# Fitting a minibinder to a DUF1579 protein

How does a small protein grip a surface made mostly of β-strands? Exposed backbone groups need hydrogen-bond partners, while the side chains around them, some oily and some polar, each need a neighbour that makes up for the water it displaces. That is the problem posed by our target, a DUF1579 domain-containing protein from Pseudoalteromonas.

Target sequence: MSKGQFAGNSKITKILNGCVILEEYQAVSGYKGKSLNIFDKQQQHWHQSWTDNAGLLLQLNGNRYNDGMVLQGPGLDSEGKPVLHRITWQPKKNNTVHQHWQSSGNEGKSWETLFYGIYHKIQ

Starting binder: QSLTYPVYVYGEDGKDGKDGKDSQLKFYMNIFRRMLRQYDQSDDRSDEALMRIIRLFRSMLMALLEQ

Predicted structure:
Amino acid sequence: MSKGQFAGNSKITKILNGCVILEEYQAVSGYKGKSLNIFDKQQQHWHQSWTDNAGLLLQLNGNRYNDGMVLQGPGLDSEGKPVLHRITWQPKKNNTVHQHWQSSGNEGKSWETLFYGIYHKIQ
Amino acid sequence: QSLTYPVYVYGEDGKDGKDGKDSQLKFYMNIFRRMLRQYDQSDDRSDEALMRIIRLFRSMLMALLEQ
Repeated sequence: MSKGQFAGNSKITKILNGCVILEEYQAVSGYKGKSLNIFDKQQQHWHQSWTDNAGLLLQLNGNRYNDGMVLQGPGLDSEGKPVLHRITWQPKKNNTVHQHWQSSGNEGKSWETLFYGIYHKIQ
Repeated sequence: QSLTYPVYVYGEDGKDGKDGKDSQLKFYMNIFRRMLRQYDQSDDRSDEALMRIIRLFRSMLMALLEQ
């Protein structure tokens, strides 16, 4: 049974009077990214802005799905071709949250996994 | 008031038995490819900018080798 590979730490903070959730991801490799997550009351959905130290900017919209979250938005793949990005956050009963980042080059007909990370809550 | 979570990378779709190391390598290769494309398309293709890209990718590889 695989336990996965430790990749880094994610620090999650509520900021701006609790209106925004800030995520700061720091990989042991030196890769880093930050996101701002807010419920957009005018559009009635969640919005995430993701930035990283490799120059990626993602703008994702979505809502709760079951007890988790699904966010989607347009972007480019590593070769500069248009794709649809999807990030799913799913809490699990074993005190973890699964983050599944996928992309689709065919408008959601099929999906390729870009990153599958498991966040471990309090020991 | 913040919470910090250790993050573990798994193979495709979180499947048992898949090597998270292979998945991390694929993820880092895609990042490197993106940075090189952006560098090649930039107006400032300096040696310093390229060396920063190479150093980050080298750190990614070294992190995987230490596992």

The 67-residue binder pairs one strand with the target's strands and lays two helices against the nearby surface. Nothing here is measured: structures and outcomes alike are computed predictions. Each step makes substitutions in the best design so far, and residues belong to the binder unless marked as the target's.

## Step 1: K21H, K26I and N30Y

Q: Do K21H, K26I and N30Y together strengthen or weaken the complex?

A: They are predicted to weaken it greatly, so we keep the starting design. In its first helix, K21 rests on target Q5, K26 forms a salt bridge with target E112, and N30 meets target S78. Isoleucine cannot keep that bridge, but the variant has no reliable placement, and we cannot single out one substitution.

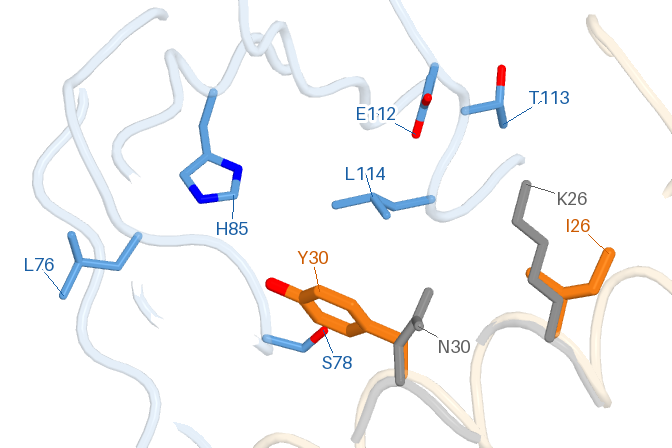
N30Y and K26I near target S78 and E112, with old side chains gray, new ones orange and target residues blue. These views use one predicted model apiece and draw its polar contacts as dashes; only those that persist from model to model count as bonds in the text.

## Step 2: Y10S, Q24S and Y28R

Q: Is it correct to say that the Y10S, Q24S and Y28R variant outperforms the starting design?

A: No, its predicted binding is far worse, and it is dropped. On the strand, Y10 lies against target K3, G4 and I118. In the first helix, Q24 touches target A7 and Y28 hydrogen-bonds to target S29. Losing two aromatic rings may remove important packing, though the new contacts are too uncertain to read.

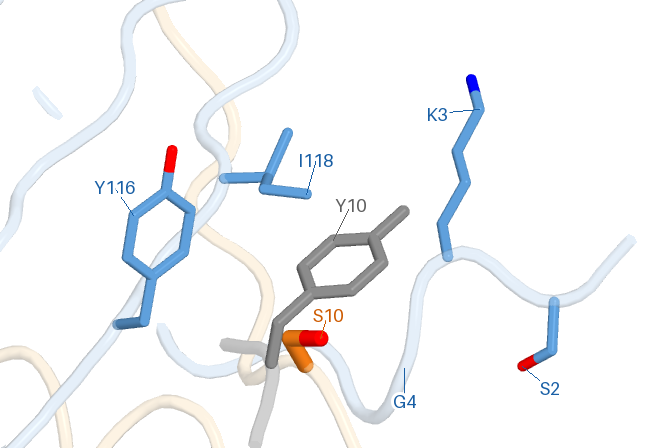
Y10S beside target K3, G4, Y116 and I118.

## Step 3: Y28S

Q: Good or bad for binding: Y28S alone?

A: Very bad, in the prediction, so tyrosine stays. Y28 both presses against target S29 and hydrogen-bonds to it, whereas the serine variant finds no convincing fit. Serine also has a hydroxyl, which suggests that the ring's reach and bulk are what matter.

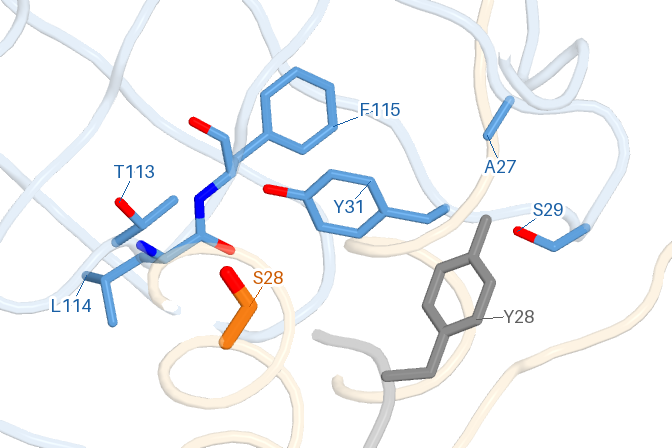
Y28S, overlaid on the earlier design's pose, near target A27, S29 and Y31.

## Step 4: Q1W

Q: How does Q1W change binding?

A: It sharply erodes predicted binding and is discarded. Q1, at the tip of the chain, only grazes target K14, yet with tryptophan the binder's position becomes uncertain. The contacts do not explain this loss.

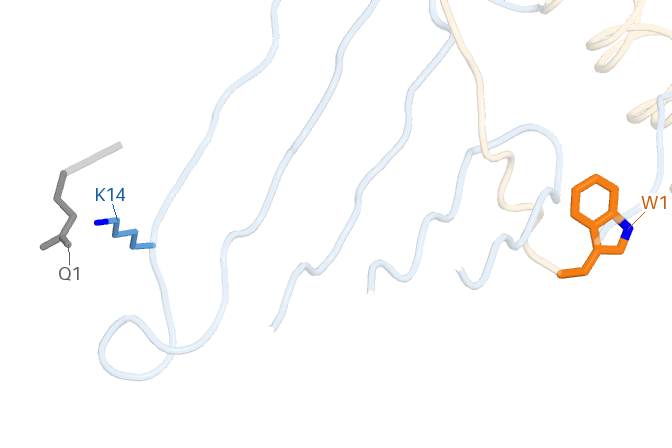
Q1W, overlaid on the earlier design's pose, beside target K14.

## Step 5: L3W

Q: Does L3W do anything to binding at all?

A: Yes, modelled binding is much weaker, so leucine remains. L3 pairs its backbone with target I12 near the start of the strand. Tryptophan has the same backbone groups, but its bulk may disturb the pairing. Without a dependable structure, that is only an inference.

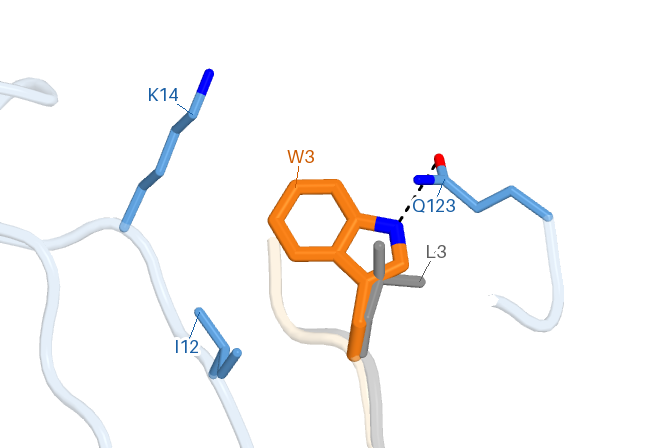
L3W near target I12, K14 and Q123.

## Step 6: A63S

Q: Does A63S strengthen or weaken the complex?

A: Neither, by prediction, and we keep alanine. In the second helix, A63 touches target V28 and S29, while serine retains only the latter contact. This spot seems to accept a small side chain with or without a hydroxyl.

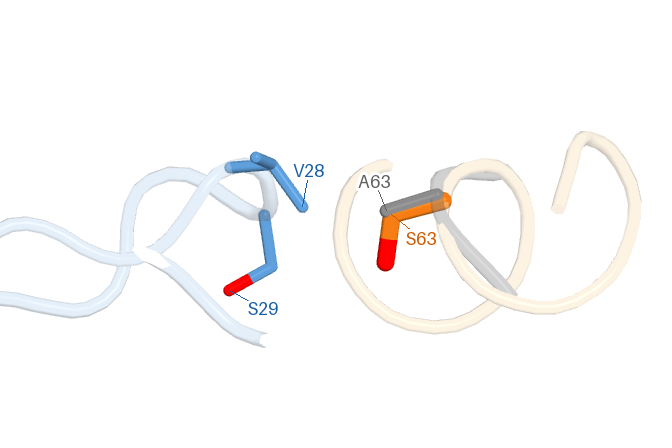
A63S beside target V28 and S29.

## Step 7: Y5S

Q: Would you say that Y5S outperforms the best design so far?

A: No, it is predicted to fall far short and is set aside. Y5 pairs its backbone with target S10 and nestles against target I12, Y119 and K121. Serine could in principle keep the pairing, yet the variant has no clear docking position. The large side chain probably supplies essential packing.

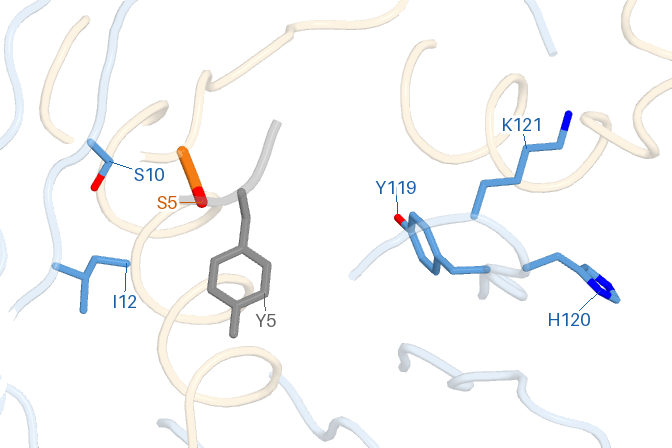
Y5S among target S10, I12, Y119 and K121.

## Step 8: Q24L

Q: Is Q24L good or bad for binding?

A: Good: predicted binding improves, and Q24L is carried forward. Both side chains reach from the first helix to target A7, so the partner is unchanged. The likely gain is a better chemical match, since alanine's methyl group suits oily leucine and offers glutamine's amide no hydrogen bond.

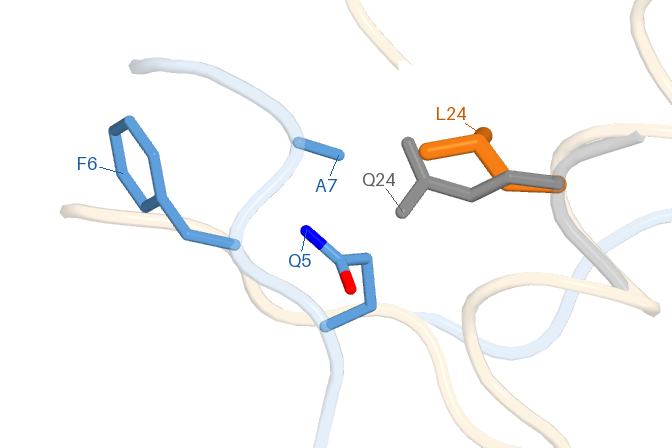
Q24L near target Q5, F6 and A7.

## Step 9: L3V, K21R and R37L

Q: Briefly, how do L3V, K21R and R37L change binding?

A: They severely erode computed binding, and none is kept. Beforehand, L3 pairs with target I12, K21 meets target Q5, and R37, in the first helix, lies along target E79 and G80, hydrogen-bonding to the former's backbone. Leucine cannot make that bond, but the variant cannot be placed reliably, and any of the three could be responsible.

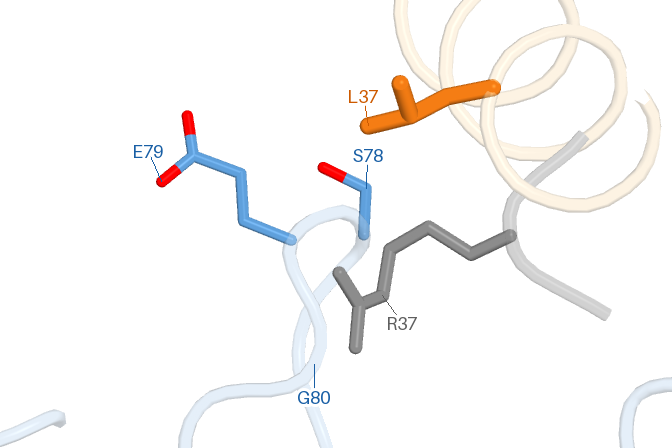
R37L, overlaid on the earlier design's pose, near target S78, E79 and G80.

## Step 10: P6D

Q: Does P6D affect binding at all?

A: Yes, it strengthens predicted binding and joins Q24L in the best design so far. Like proline, aspartate at this strand position touches target F6 and I122 and pairs with the backbone of target H120. It also adds a hydrogen bond to target N9.

The neighbours adjust too. T4 leaves target N9 to pair with the backbone of target I122, Y5 gains contact with target H120, and V7 loses contact with target G117. Both the new polar bond and release from proline's rigid ring may help the strand settle.

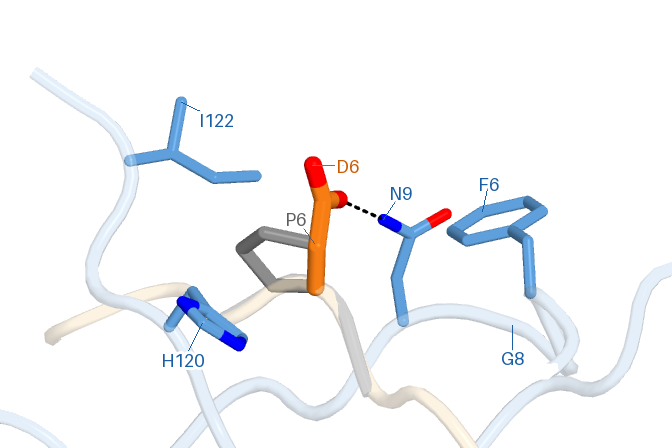
P6D among target F6, N9, H120 and I122.

## Step 11: V7F, Y8H and R34W

Q: Do V7F, Y8H and R34W tighten or loosen the complex?

A: They are expected to loosen it greatly and are dropped. In mid-strand, V7 sits against target Y25 and Y119, and Y8 against target G4, Q5, F6 and H120. From the first helix, R34 forms a salt bridge with target D52. Crowding, reduced ring contact and lost charge are all plausible causes, with no trustworthy structure to decide among them.

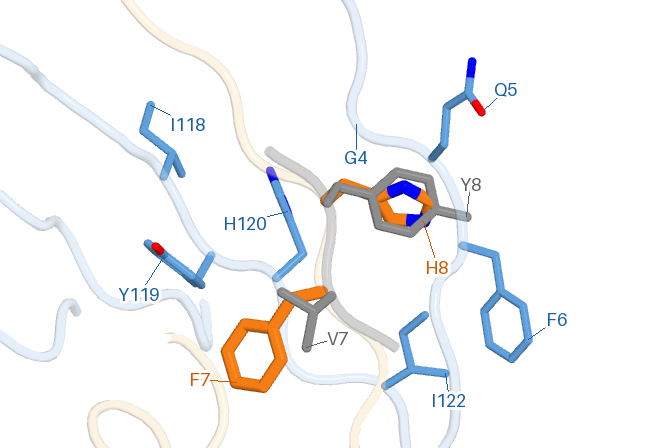
V7F and Y8H near target Q5, F6, Y119 and H120.

## Step 12: V7F, F27M and N30Q

Q: Is it correct that V7F with F27M and N30Q outperforms the best design so far?

A: No, predicted binding is far poorer, and the variant is discarded. Its placement is unresolved. Before the change, F27 packs from the first helix against target Y31, W101 and F115, and N30 hydrogen-bonds to target S78. V7F has now appeared in two large losses, which hints at limited room beside target Y25 and Y119, though neither step isolates it.

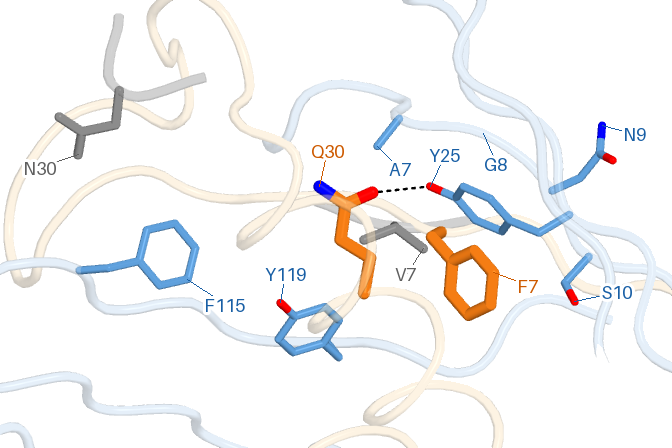
V7F and N30Q, with target A7, Y25, F115 and Y119.

## Step 13: Y5N

Q: Good or bad for binding: Y5N?

A: Bad, by a wide predicted margin, so Y5 stays. Tyrosine now contacts target I12, Y119, H120 and K121, while asparagine leaves the binder without a credible fit. Two smaller polar replacements have each fared poorly alone, reinforcing the inference that this position needs a broad packing surface.

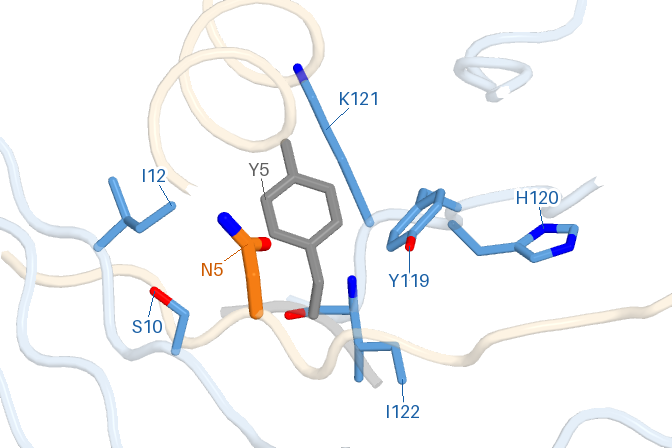
Y5N among target I12, Y119, H120 and K121.

## Step 14: L56Q

Q: How, in short, does L56Q change binding?

A: It leaves predicted binding about as it is and is not adopted. In the second helix, L56 rests on target G30, whereas glutamine merely brushes target N53. Meanwhile V7 gains contact with target F115, and S59 hydrogen-bonds to the backbone of target S29, perhaps offsetting a small loss.

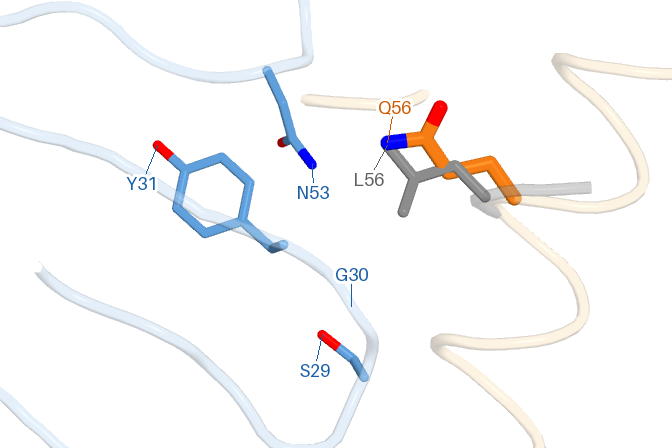
L56Q near target S29, G30 and N53.

## Step 15: R37N

Q: Does R37N do anything to binding?

A: Not really; it is predicted to be neutral, so arginine is retained. The shorter asparagine scarcely reaches target E79 and G80, where arginine lies. N30 also loses its hold on target S78, which R34 now touches. Neither the charge at position 37 nor the N30 hydrogen bond appears essential.

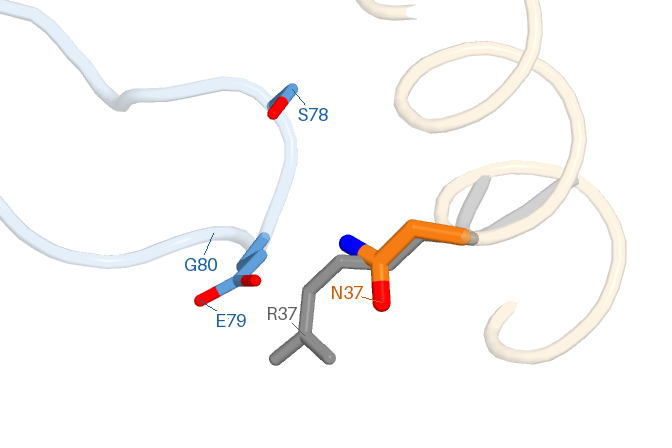
R37N beside target S78, E79 and G80.

## Step 16: K18E, I31T and R37Y

Q: Do K18E, I31T and R37Y strengthen or weaken the complex?

A: They strengthen the modelled complex, and all three are carried forward. Loop residue K18 has no steady partner, and glutamate only skims target S2. In the first helix, I31T gives up packing against target Y31 for a faint touch on target A54. Y37 keeps arginine's contacts with target E79 and G80, where a flat ring may suit the backbone that glycine leaves exposed.

Elsewhere, E12 gains a hydrogen bond to target T113, and R34 gains one to the backbone of target A54. R34 also comes to rest on target S78 as N30 lets go. The benefit may lie in these adjustments, and no single substitution can claim it.

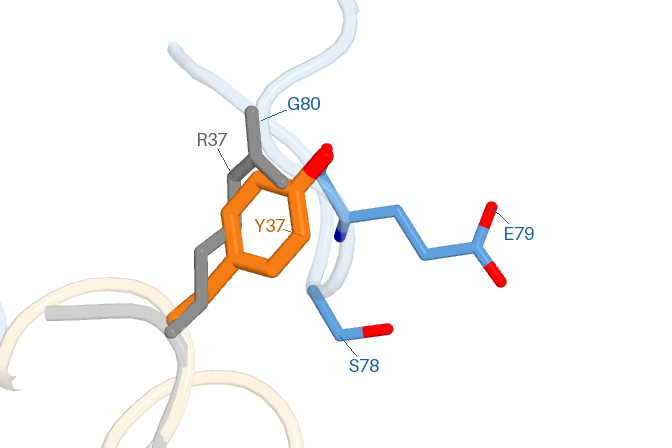
R37Y beside target S78, E79 and G80.

## Step 17: R33K

Q: Is it fair to say that R33K outperforms the best design so far?

A: No, predicted binding is on par, and R33 stays. Arginine, in the first helix, makes only glancing contact with target S78, while lysine forms a salt bridge with target E79. Such a pair may gain little if water already solvates both charges well.

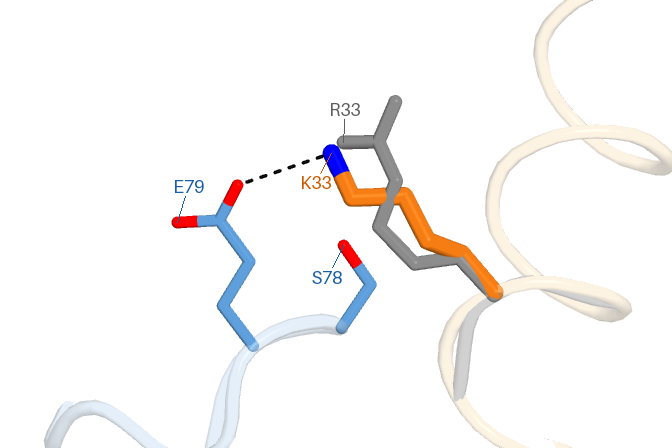
R33K near target S78 and E79.

## What this target wants

The best design overall carries P6D, K18E, Q24L, I31T and R37Y. Its interface is modelled with confidence, and it is predicted to bind far better than the start.

Final binder: QSLTYDVYVYGEDGKDGEDGKDSLLKFYMNTFRRMLYQYDQSDDRSDEALMRIIRLFRSMLMALLEQ

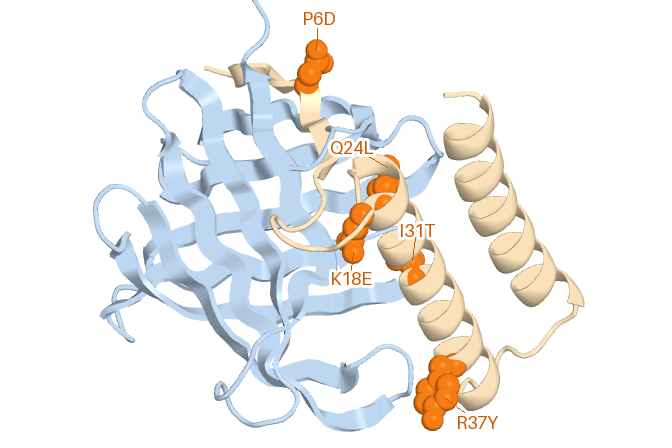
The final complex, with the target pale blue, the binder pale orange and side chains that differ from the start as orange spheres.

The predictions favor a binder strand, running from L3 to Y10, that pairs with target backbone on both sides. Along it, they prefer tyrosine to small polar residues at position 5, against target I12 and Y119, and aspartate to proline at position 6, within reach of target N9. In the first helix, they favor oily leucine at position 24 over target A7 and tyrosine at position 28 against target S29.

Keeping V7, Y8, Y10, F27 and R34 looks prudent, and E18, T31 and Y37 are favored as a set, but this evidence comes only from combined substitutions. Positions 33, 37, 56 and 63 each tolerate a polar replacement with little predicted change.

The predictions argue against shrinking Y5 or Y28 and against tryptophan at position 1 or 3. They also give no automatic reward for an extra salt bridge, favoring instead a binder that preserves its strand pairing and aromatic packing while matching nearby side chains to the chemistry they face.